# Side-chain swaps in a minibinder against a SocA-like Panacea domain protein

Target, a bacterial antitoxin SocA-like Panacea domain-containing protein: MATVHDVAAHILAKQGGMTAMKLQKLVYYSYAWHLVWEERELFDAPIQAWANGPVIYDLYRHHRGQFHVSTWPLGDAEALDTGERESIDIVLGFYSDKTAHELSELTHSEAPWQDARGDLPAGSRSSTQITTTSIFDYYDSLTHAAAERV

Starting minibinder, 72 residues: MARRRRPHPEIDAKLDAMSEGELRFLARFFRVIGRRRFSARDVEIFERLLYKLRELGLGDFADDEEERYRRR

Predicted complex (target, then binder):
Amino acid sequence: MATVHDVAAHILAKQGGMTAMKLQKLVYYSYAWHLVWEERELFDAPIQAWANGPVIYDLYRHHRGQFHVSTWPLGDAEALDTGERESIDIVLGFYSDKTAHELSELTHSEAPWQDARGDLPAGSRSSTQITTTSIFDYYDSLTHAAAERV
Amino acid sequence: MARRRRPHPEIDAKLDAMSEGELRFLARFFRVIGRRRFSARDVEIFERLLYKLRELGLGDFADDEEERYRRR
Repeated sequence: MATVHDVAAHILAKQGGMTAMKLQKLVYYSYAWHLVWEERELFDAPIQAWANGPVIYDLYRHHRGQFHVSTWPLGDAEALDTGERESIDIVLGFYSDKTAHELSELTHSEAPWQDARGDLPAGSRSSTQITTTSIFDYYDSLTHAAAERV
Repeated sequence: MARRRRPHPEIDAKLDAMSEGELRFLARFFRVIGRRRFSARDVEIFERLLYKLRELGLGDFADDEEERYRRR
């Protein structure tokens, strides 16, 4: 199993520098789709329902105070296996033309974040975890809807 | 080059409108759907998707996805 730092390192190596918020969303979507496609977690780190969408705290603590990131020295992209890299690369091919704001808004429209927020006021702070089960259930259900629209 | 196929203009038009990234993403959706049971329409879309991927030079990727389907 990769670390979340290995995932971040791979994303930045493939895409170059980006905002820290965009990195967070691309790591989240990499986790979510790998979980559905491979039925295994991509990494073992908590994902929290922050006001601007899902956040991996273990990444945040190393980029806090930085708007933009270019490399992730804590991770080793070569530690990923072929299946893990394929999952990430396919997610990047689908999502990375979106801005951090667009990705944040997309996560706000999706059940995993919404359900972890519950009745919290918009913009309020929360560290409530988004569960693996909630992520799997939602993106698995989304798969069938997307295939039918073709 | 392009092979003769039964016409499915609705499906082909949708696939032709998709980027390479979207097509690869769609192929992964069929991996998940295939865990249950493909409908006849699912099979038709999947076969045309594989053909489209091969046209785009993604034959190795298409072969991998087809192989995973056949193992089910």

The site is mostly helical. A hydrophobic patch formed by target Trp33, Val36, Trp37, Ile90, Phe94 and Tyr95 is accompanied by acidic Glu38, Glu39, Glu86 and Asp140, and by a C-terminal stretch from Thr143 to Val150. Binder helix 2 supplies most of the starting contacts. All structures are computed, and each verdict on binding is a prediction from the modeled interface, not a measurement.

Every swap is in the binder, and each variant is built on and compared with the best design so far.

## p.Phe25Ala

Binder Phe25, in helix 2, rests against target Trp33, Trp37, Ile90, Phe94 and Tyr95. With alanine in its place, the variant ranks far lower than the starting design. It has no reliable modeled placement on the target, probably because a methyl group cannot cover the hydrophobic surface that the ring buries.

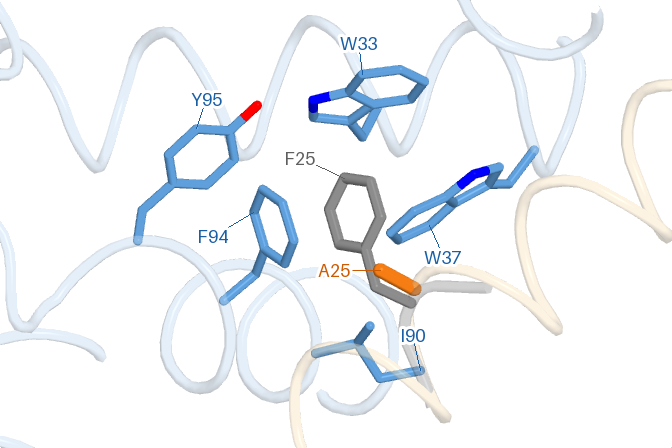
The p.Phe25Ala variant is overlaid on the earlier pose, with the old side chain gray, the new one orange, and target Trp33, Trp37, Ile90, Phe94 and Tyr95 blue. Each close-up shows one of several predicted models, with close polar atoms joined by dashes; only those that persist from model to model count as bonds in the text.

## p.Phe25Ala + p.Tyr69Arg

The same ring is removed from the hydrophobic patch, while binder Tyr69, a helix 4 residue without lasting target contact, becomes arginine. This pair also ranks far lower. Its placement is again uncertain, suggesting that the added charge cannot compensate for the missing ring.

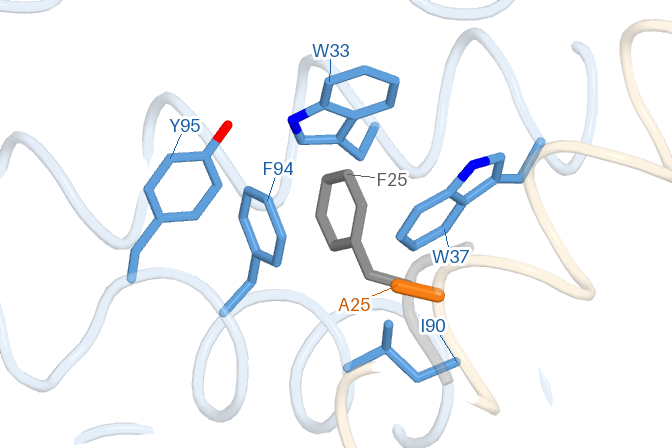
The p.Phe25Ala swap is shown with target Trp33, Trp37, Ile90, Phe94 and Tyr95.

## p.Lys14Tyr + p.Phe25Ile

Binder Lys14, in helix 1, touches target Arg149 and Val150 and hydrogen-bonds to the Arg149 backbone. It becomes tyrosine, and isoleucine replaces binder Phe25 on the hydrophobic patch. The result ranks far lower, with no dependable binding geometry. Branched isoleucine may be a poor substitute for a flat ring among aromatic neighbors, although the two swaps are not separated.

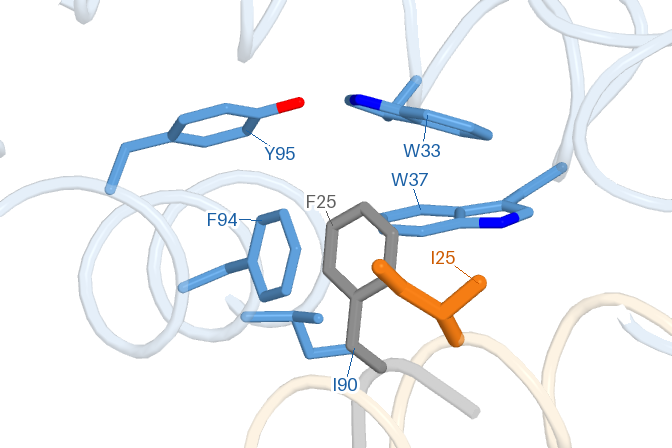
Target Trp33, Trp37, Ile90, Phe94 and Tyr95 appear with p.Phe25Ile.

## p.Arg28Ser

Binder Arg28, in helix 2, lies against target Trp37 and Ile90 and forms salt bridges with Glu38 and Glu86. Serine here ranks far lower, and the model cannot place the binder with confidence. A short, neutral side chain probably gives up both the packing of arginine's stem and the pairing of its charged tip.

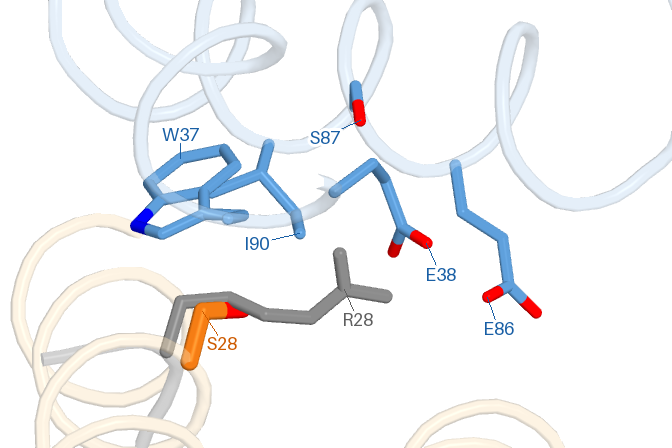
The p.Arg28Ser swap is shown with target Trp37, Glu38, Glu86, Ser87 and Ile90.

## p.Lys14Asp

Aspartate replaces binder Lys14, which reaches target Arg149 and Val150. The variant ranks lower. Asp14 holds no stable contact, and binder Leu26 leaves target Val150 while binder Arg41 gains packing there. Aspartate may be too short to reach, and its charged side chain cannot donate lysine's hydrogen bond.

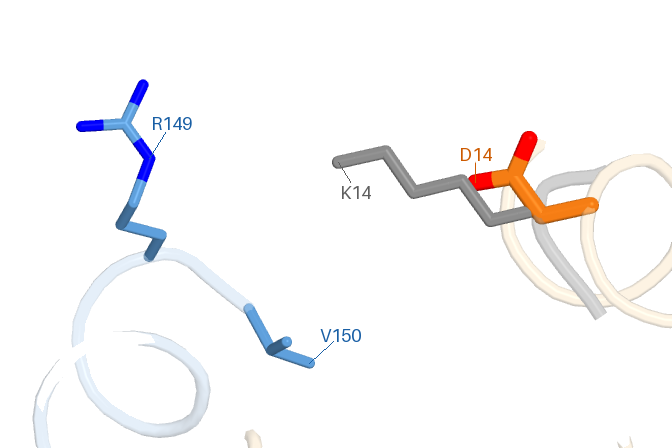
Target Arg149 and Val150 appear with p.Lys14Asp.

## p.Leu15Met + p.Glu22Val

Binder Leu15, in helix 1, touches target Val150, and binder Glu22, in helix 2, touches target Phe94. Swapping them for methionine and valine, respectively, gives a design that ranks lower. Val22 still meets Phe94, but Met15 has no consistent partner. Elsewhere, binder Lys14 and Val32 lose packing, while binder Phe30 reaches target Val150 and binder Arg68 pairs with target Glu38. The losses may outweigh the gains, but neither swap can be singled out.

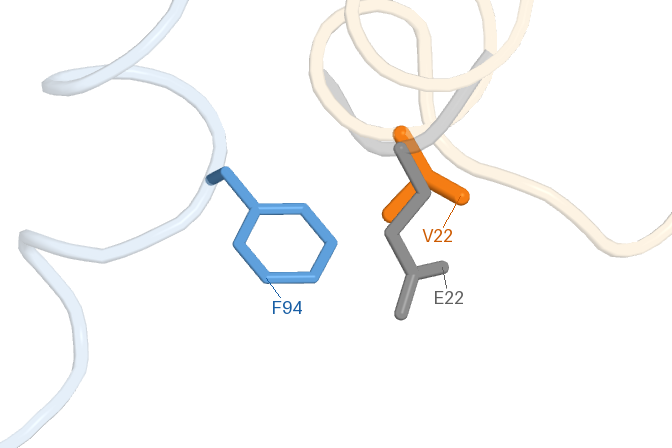
The p.Glu22Val swap is shown with target Phe94.

## p.Gly21Ser + p.Phe25Ala

Binder Gly21, in helix 2, only grazes target Gly93 and Phe94. It becomes serine, while alanine replaces binder Phe25 on the hydrophobic patch. The combination ranks far lower and yields no trustworthy pose. Since p.Phe25Ala does this alone, little can be inferred about serine.

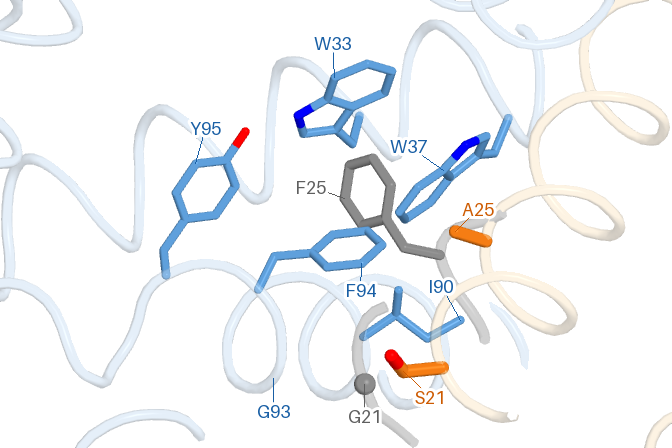
The swaps p.Gly21Ser + p.Phe25Ala appear with target Trp33, Trp37, Ile90, Gly93, Phe94 and Tyr95.

## p.Arg28Asn

Asparagine replaces binder Arg28, the partner of target Trp37, Ile90, Glu38 and Glu86. This variant ranks far lower, and its position on the target is unresolved. Like serine, asparagine is polar but lacks the reach and positive charge that seem to suit this spot.

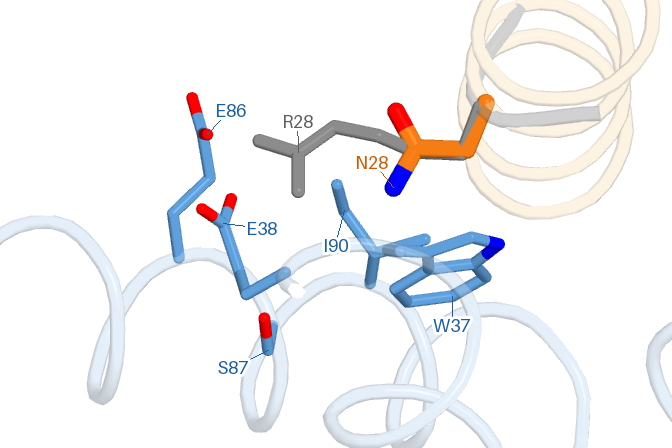
Target Trp37, Glu38, Glu86, Ser87 and Ile90 appear with p.Arg28Asn.

## p.Gly21Ser + p.Arg28Trp

Serine replaces binder Gly21 beside target Gly93 and Phe94, and tryptophan replaces binder Arg28 where the hydrophobic patch meets target Glu38 and Glu86. The design ranks far lower, and no convincing arrangement emerges. The rigid, neutral ring cannot form salt bridges and may crowd the site, though serine could also contribute.

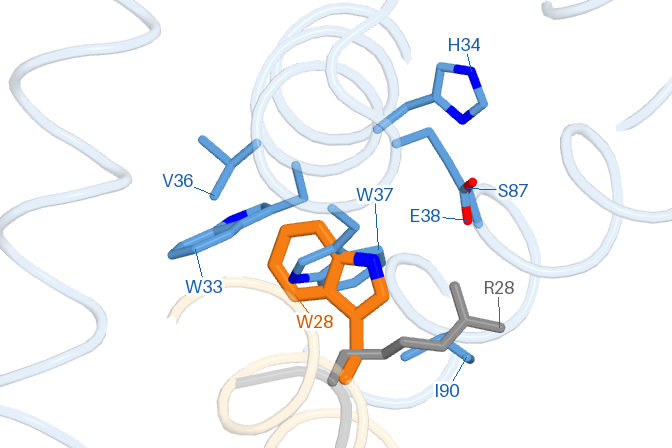
Overlaid on the earlier pose, p.Arg28Trp is shown with target residues including Trp33, Trp37, Glu38 and Ile90.

## p.Asp42Glu

Binder Asp42, in helix 3, has no persistent target contact. Lengthened to glutamate, it gives a variant that ranks higher and replaces the starting sequence as the best design so far. Glu42 makes no lasting contact either. Binder Arg41 gains packing on target Val150, binder Lys14 and Leu26 lose theirs, and Lys14 also loses its hydrogen bond to target Arg149. These shifts do not explain the gain.

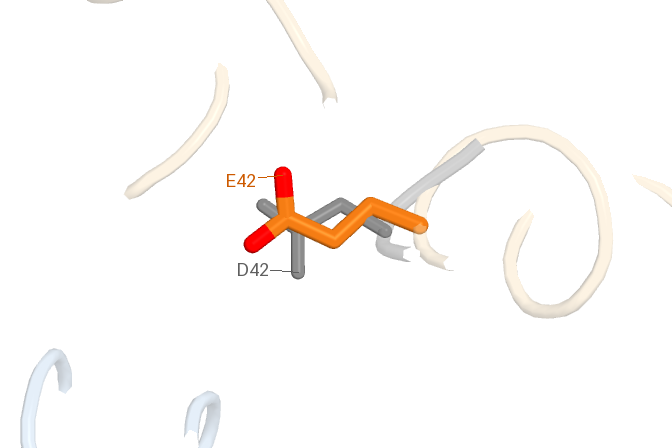
The p.Asp42Glu swap is shown with no target residue near enough to draw.

## p.Phe29Gln + p.Val43Glu

Binder Phe29, in helix 2, sits against target Trp33, Thr143 and Ala146, whereas binder Val43, in helix 3, has no regular target partner. They become glutamine and glutamate, respectively. The variant ranks far higher, so both swaps join p.Asp42Glu in the best design so far.

Gln29 keeps the ring's packing partners and adds a hydrogen bond to target Trp37. Binder Lys14 and Leu26 regain target Val150, and binder Phe30 meets target Ala147. Binder Phe25 loses target Tyr95, and binder Ile33 loses target His144 and Ala147. A hydrogen bond added while local packing persists is a plausible cause, but its effect cannot be separated from that of Glu43.

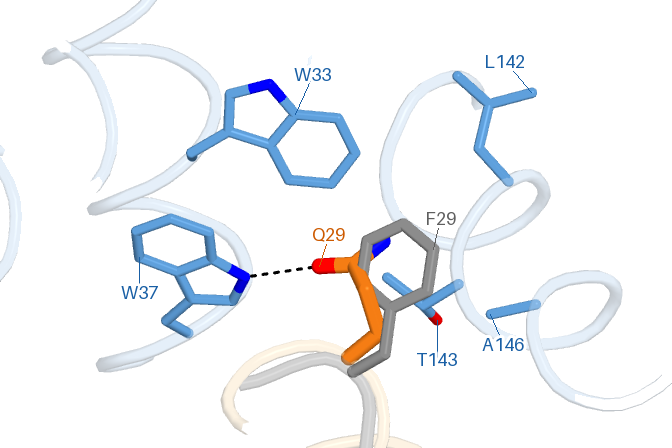
Target Trp33, Trp37, Leu142, Thr143 and Ala146 appear with p.Phe29Gln.

## p.Arg24Leu

Binder Arg24, in helix 2, leans on target Ile90. The leucine variant ranks about the same and is not carried forward. Leu24 keeps that contact, which suggests that it relies on the side chain's carbons more than on charge.

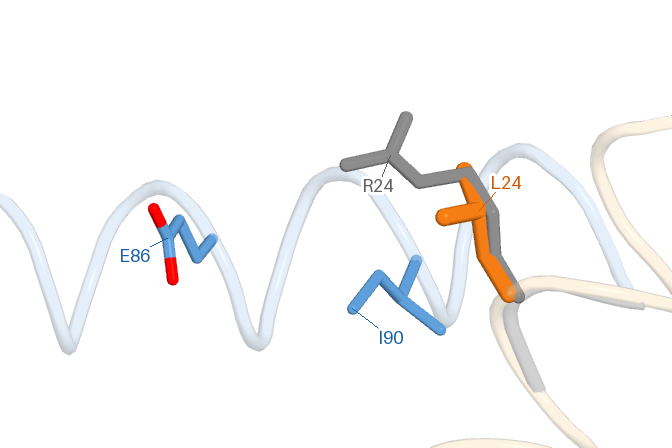
The p.Arg24Leu swap is shown with target Glu86 and Ile90.

## p.Val32Glu

Binder Val32, in helix 2, nestles against target Val36, Trp37 and Thr143. With glutamate there, the design ranks lower. Glu32 retains those neighbors but brings negative charge close to target Glu39 and Asp140, and binder Arg35 loses its hydrogen bond to the target Val36 backbone. Charge repulsion is the likely cost.

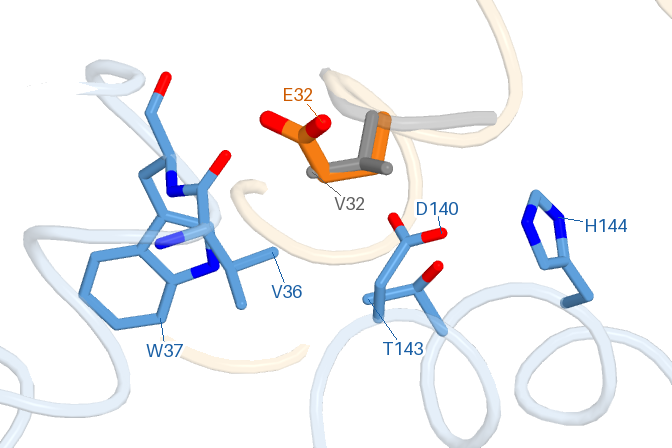
Target Val36, Trp37, Asp140, Thr143 and His144 appear with p.Val32Glu.

## p.Arg28Val + p.Phe30Leu

In the best design so far, binder Arg28 touches target Trp37 and Ile90 and pairs with Glu86, while binder Phe30, also in helix 2, touches target Ala147. With valine at 28 and leucine at 30, the variant ranks lower.

Val28 keeps the packing without the salt bridge, and Leu30 only brushes Ala147. Among mixed changes elsewhere, binder Arg31 loses its salt bridge to target Glu38, and binder Lys14 regains its backbone hydrogen bond to target Arg149. Lost charge pairing would fit the other swaps at 28, but Leu30 may share responsibility.

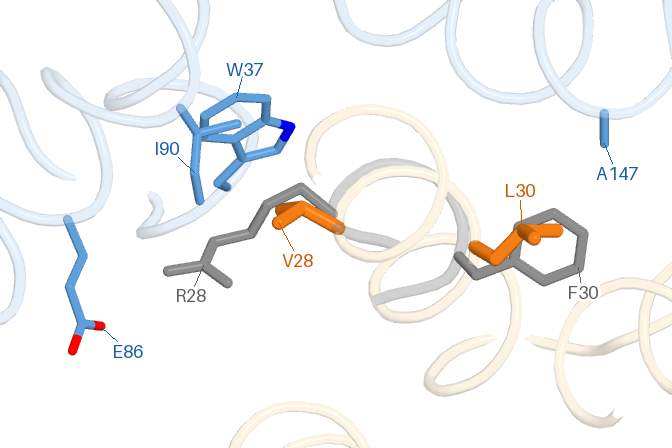
The swaps p.Arg28Val + p.Phe30Leu appear with target Trp37, Glu86, Ile90 and Ala147.

## p.Val32Leu + p.Arg35Lys

Leucine replaces binder Val32 against target Val36, Trp37 and Thr143. Lysine replaces binder Arg35, a helix 2 residue that hydrogen-bonds to the backbone of target Val36 and Trp37 and both packs and pairs with Glu39. Together they rank far lower.

Leu32 keeps valine's partners. Lys35 forms salt bridges with target Glu39 and Asp140 but lacks the backbone hydrogen bonds and the Glu39 packing. Arginine's broad guanidinium group probably supplies more than charge, although leucine's extra bulk may also matter.

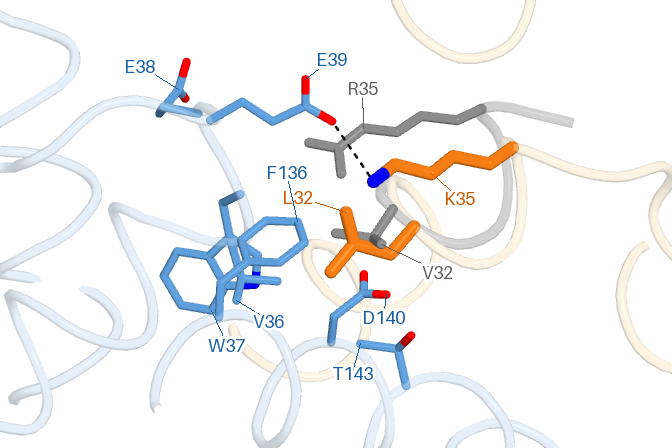
The swaps p.Val32Leu + p.Arg35Lys appear with target residues including Val36, Trp37, Glu39, Asp140 and Thr143.

## p.Arg24Tyr

Tyrosine replaces binder Arg24 against target Ile90. The ranking is essentially unchanged, and arginine stays. Like leucine, Tyr24 preserves the contact, so this position appears to accept varied side chains with enough nonpolar surface.

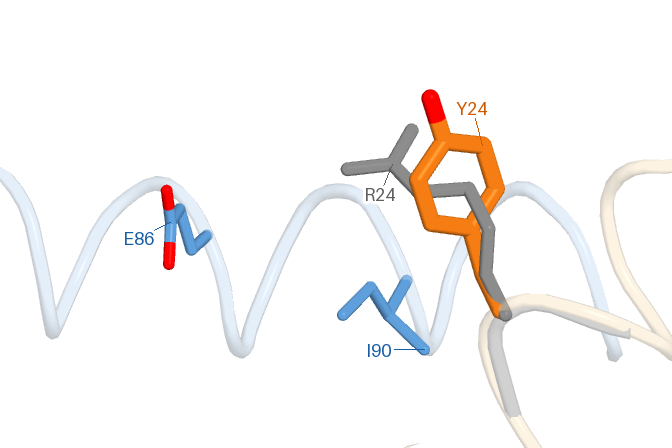
Target Glu86 and Ile90 appear with p.Arg24Tyr.

## p.Phe29Gln + p.Asp42Glu + p.Val43Glu

The best design overall carries these three swaps. It ranks far higher than the start in predicted binding, and its interface is modeled with confidence.

Its sequence: MARRRRPHPEIDAKLDAMSEGELRFLARQFRVIGRRRFSAREEEIFERLLYKLRELGLGDFADDEEERYRRR

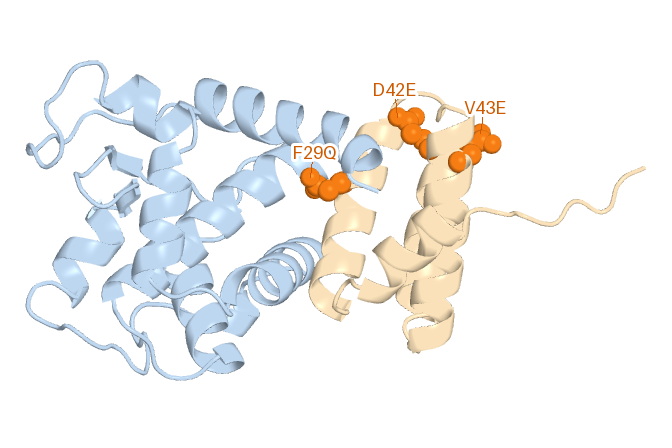
The whole complex shows the target in pale blue, the binder in pale orange, and p.Phe29Gln + p.Asp42Glu + p.Val43Glu as orange spheres.

The predictions favor a binder whose helix 2 covers the target's hydrophobic patch and offers positive charge to the neighboring acids. On the binder, that means an aromatic ring at 25, arginine at 28 for packing and charge pairing, and a small nonpolar residue at 32. Arginine at 35, bonding to the target backbone, and glutamine at 29, bonding to target Trp37, also appear favored, though both inferences rest on paired swaps. Glutamates at binder positions 42 and 43 accompany higher ranks without steady target contacts, and position 24 tolerates leucine or tyrosine.

The predictions disfavor shrinking binder Phe25, replacing Arg28 with a neutral residue, putting aspartate at 14, combining leucine at 32 with lysine at 35, or placing negative charge at 32 near target Glu39 and Asp140.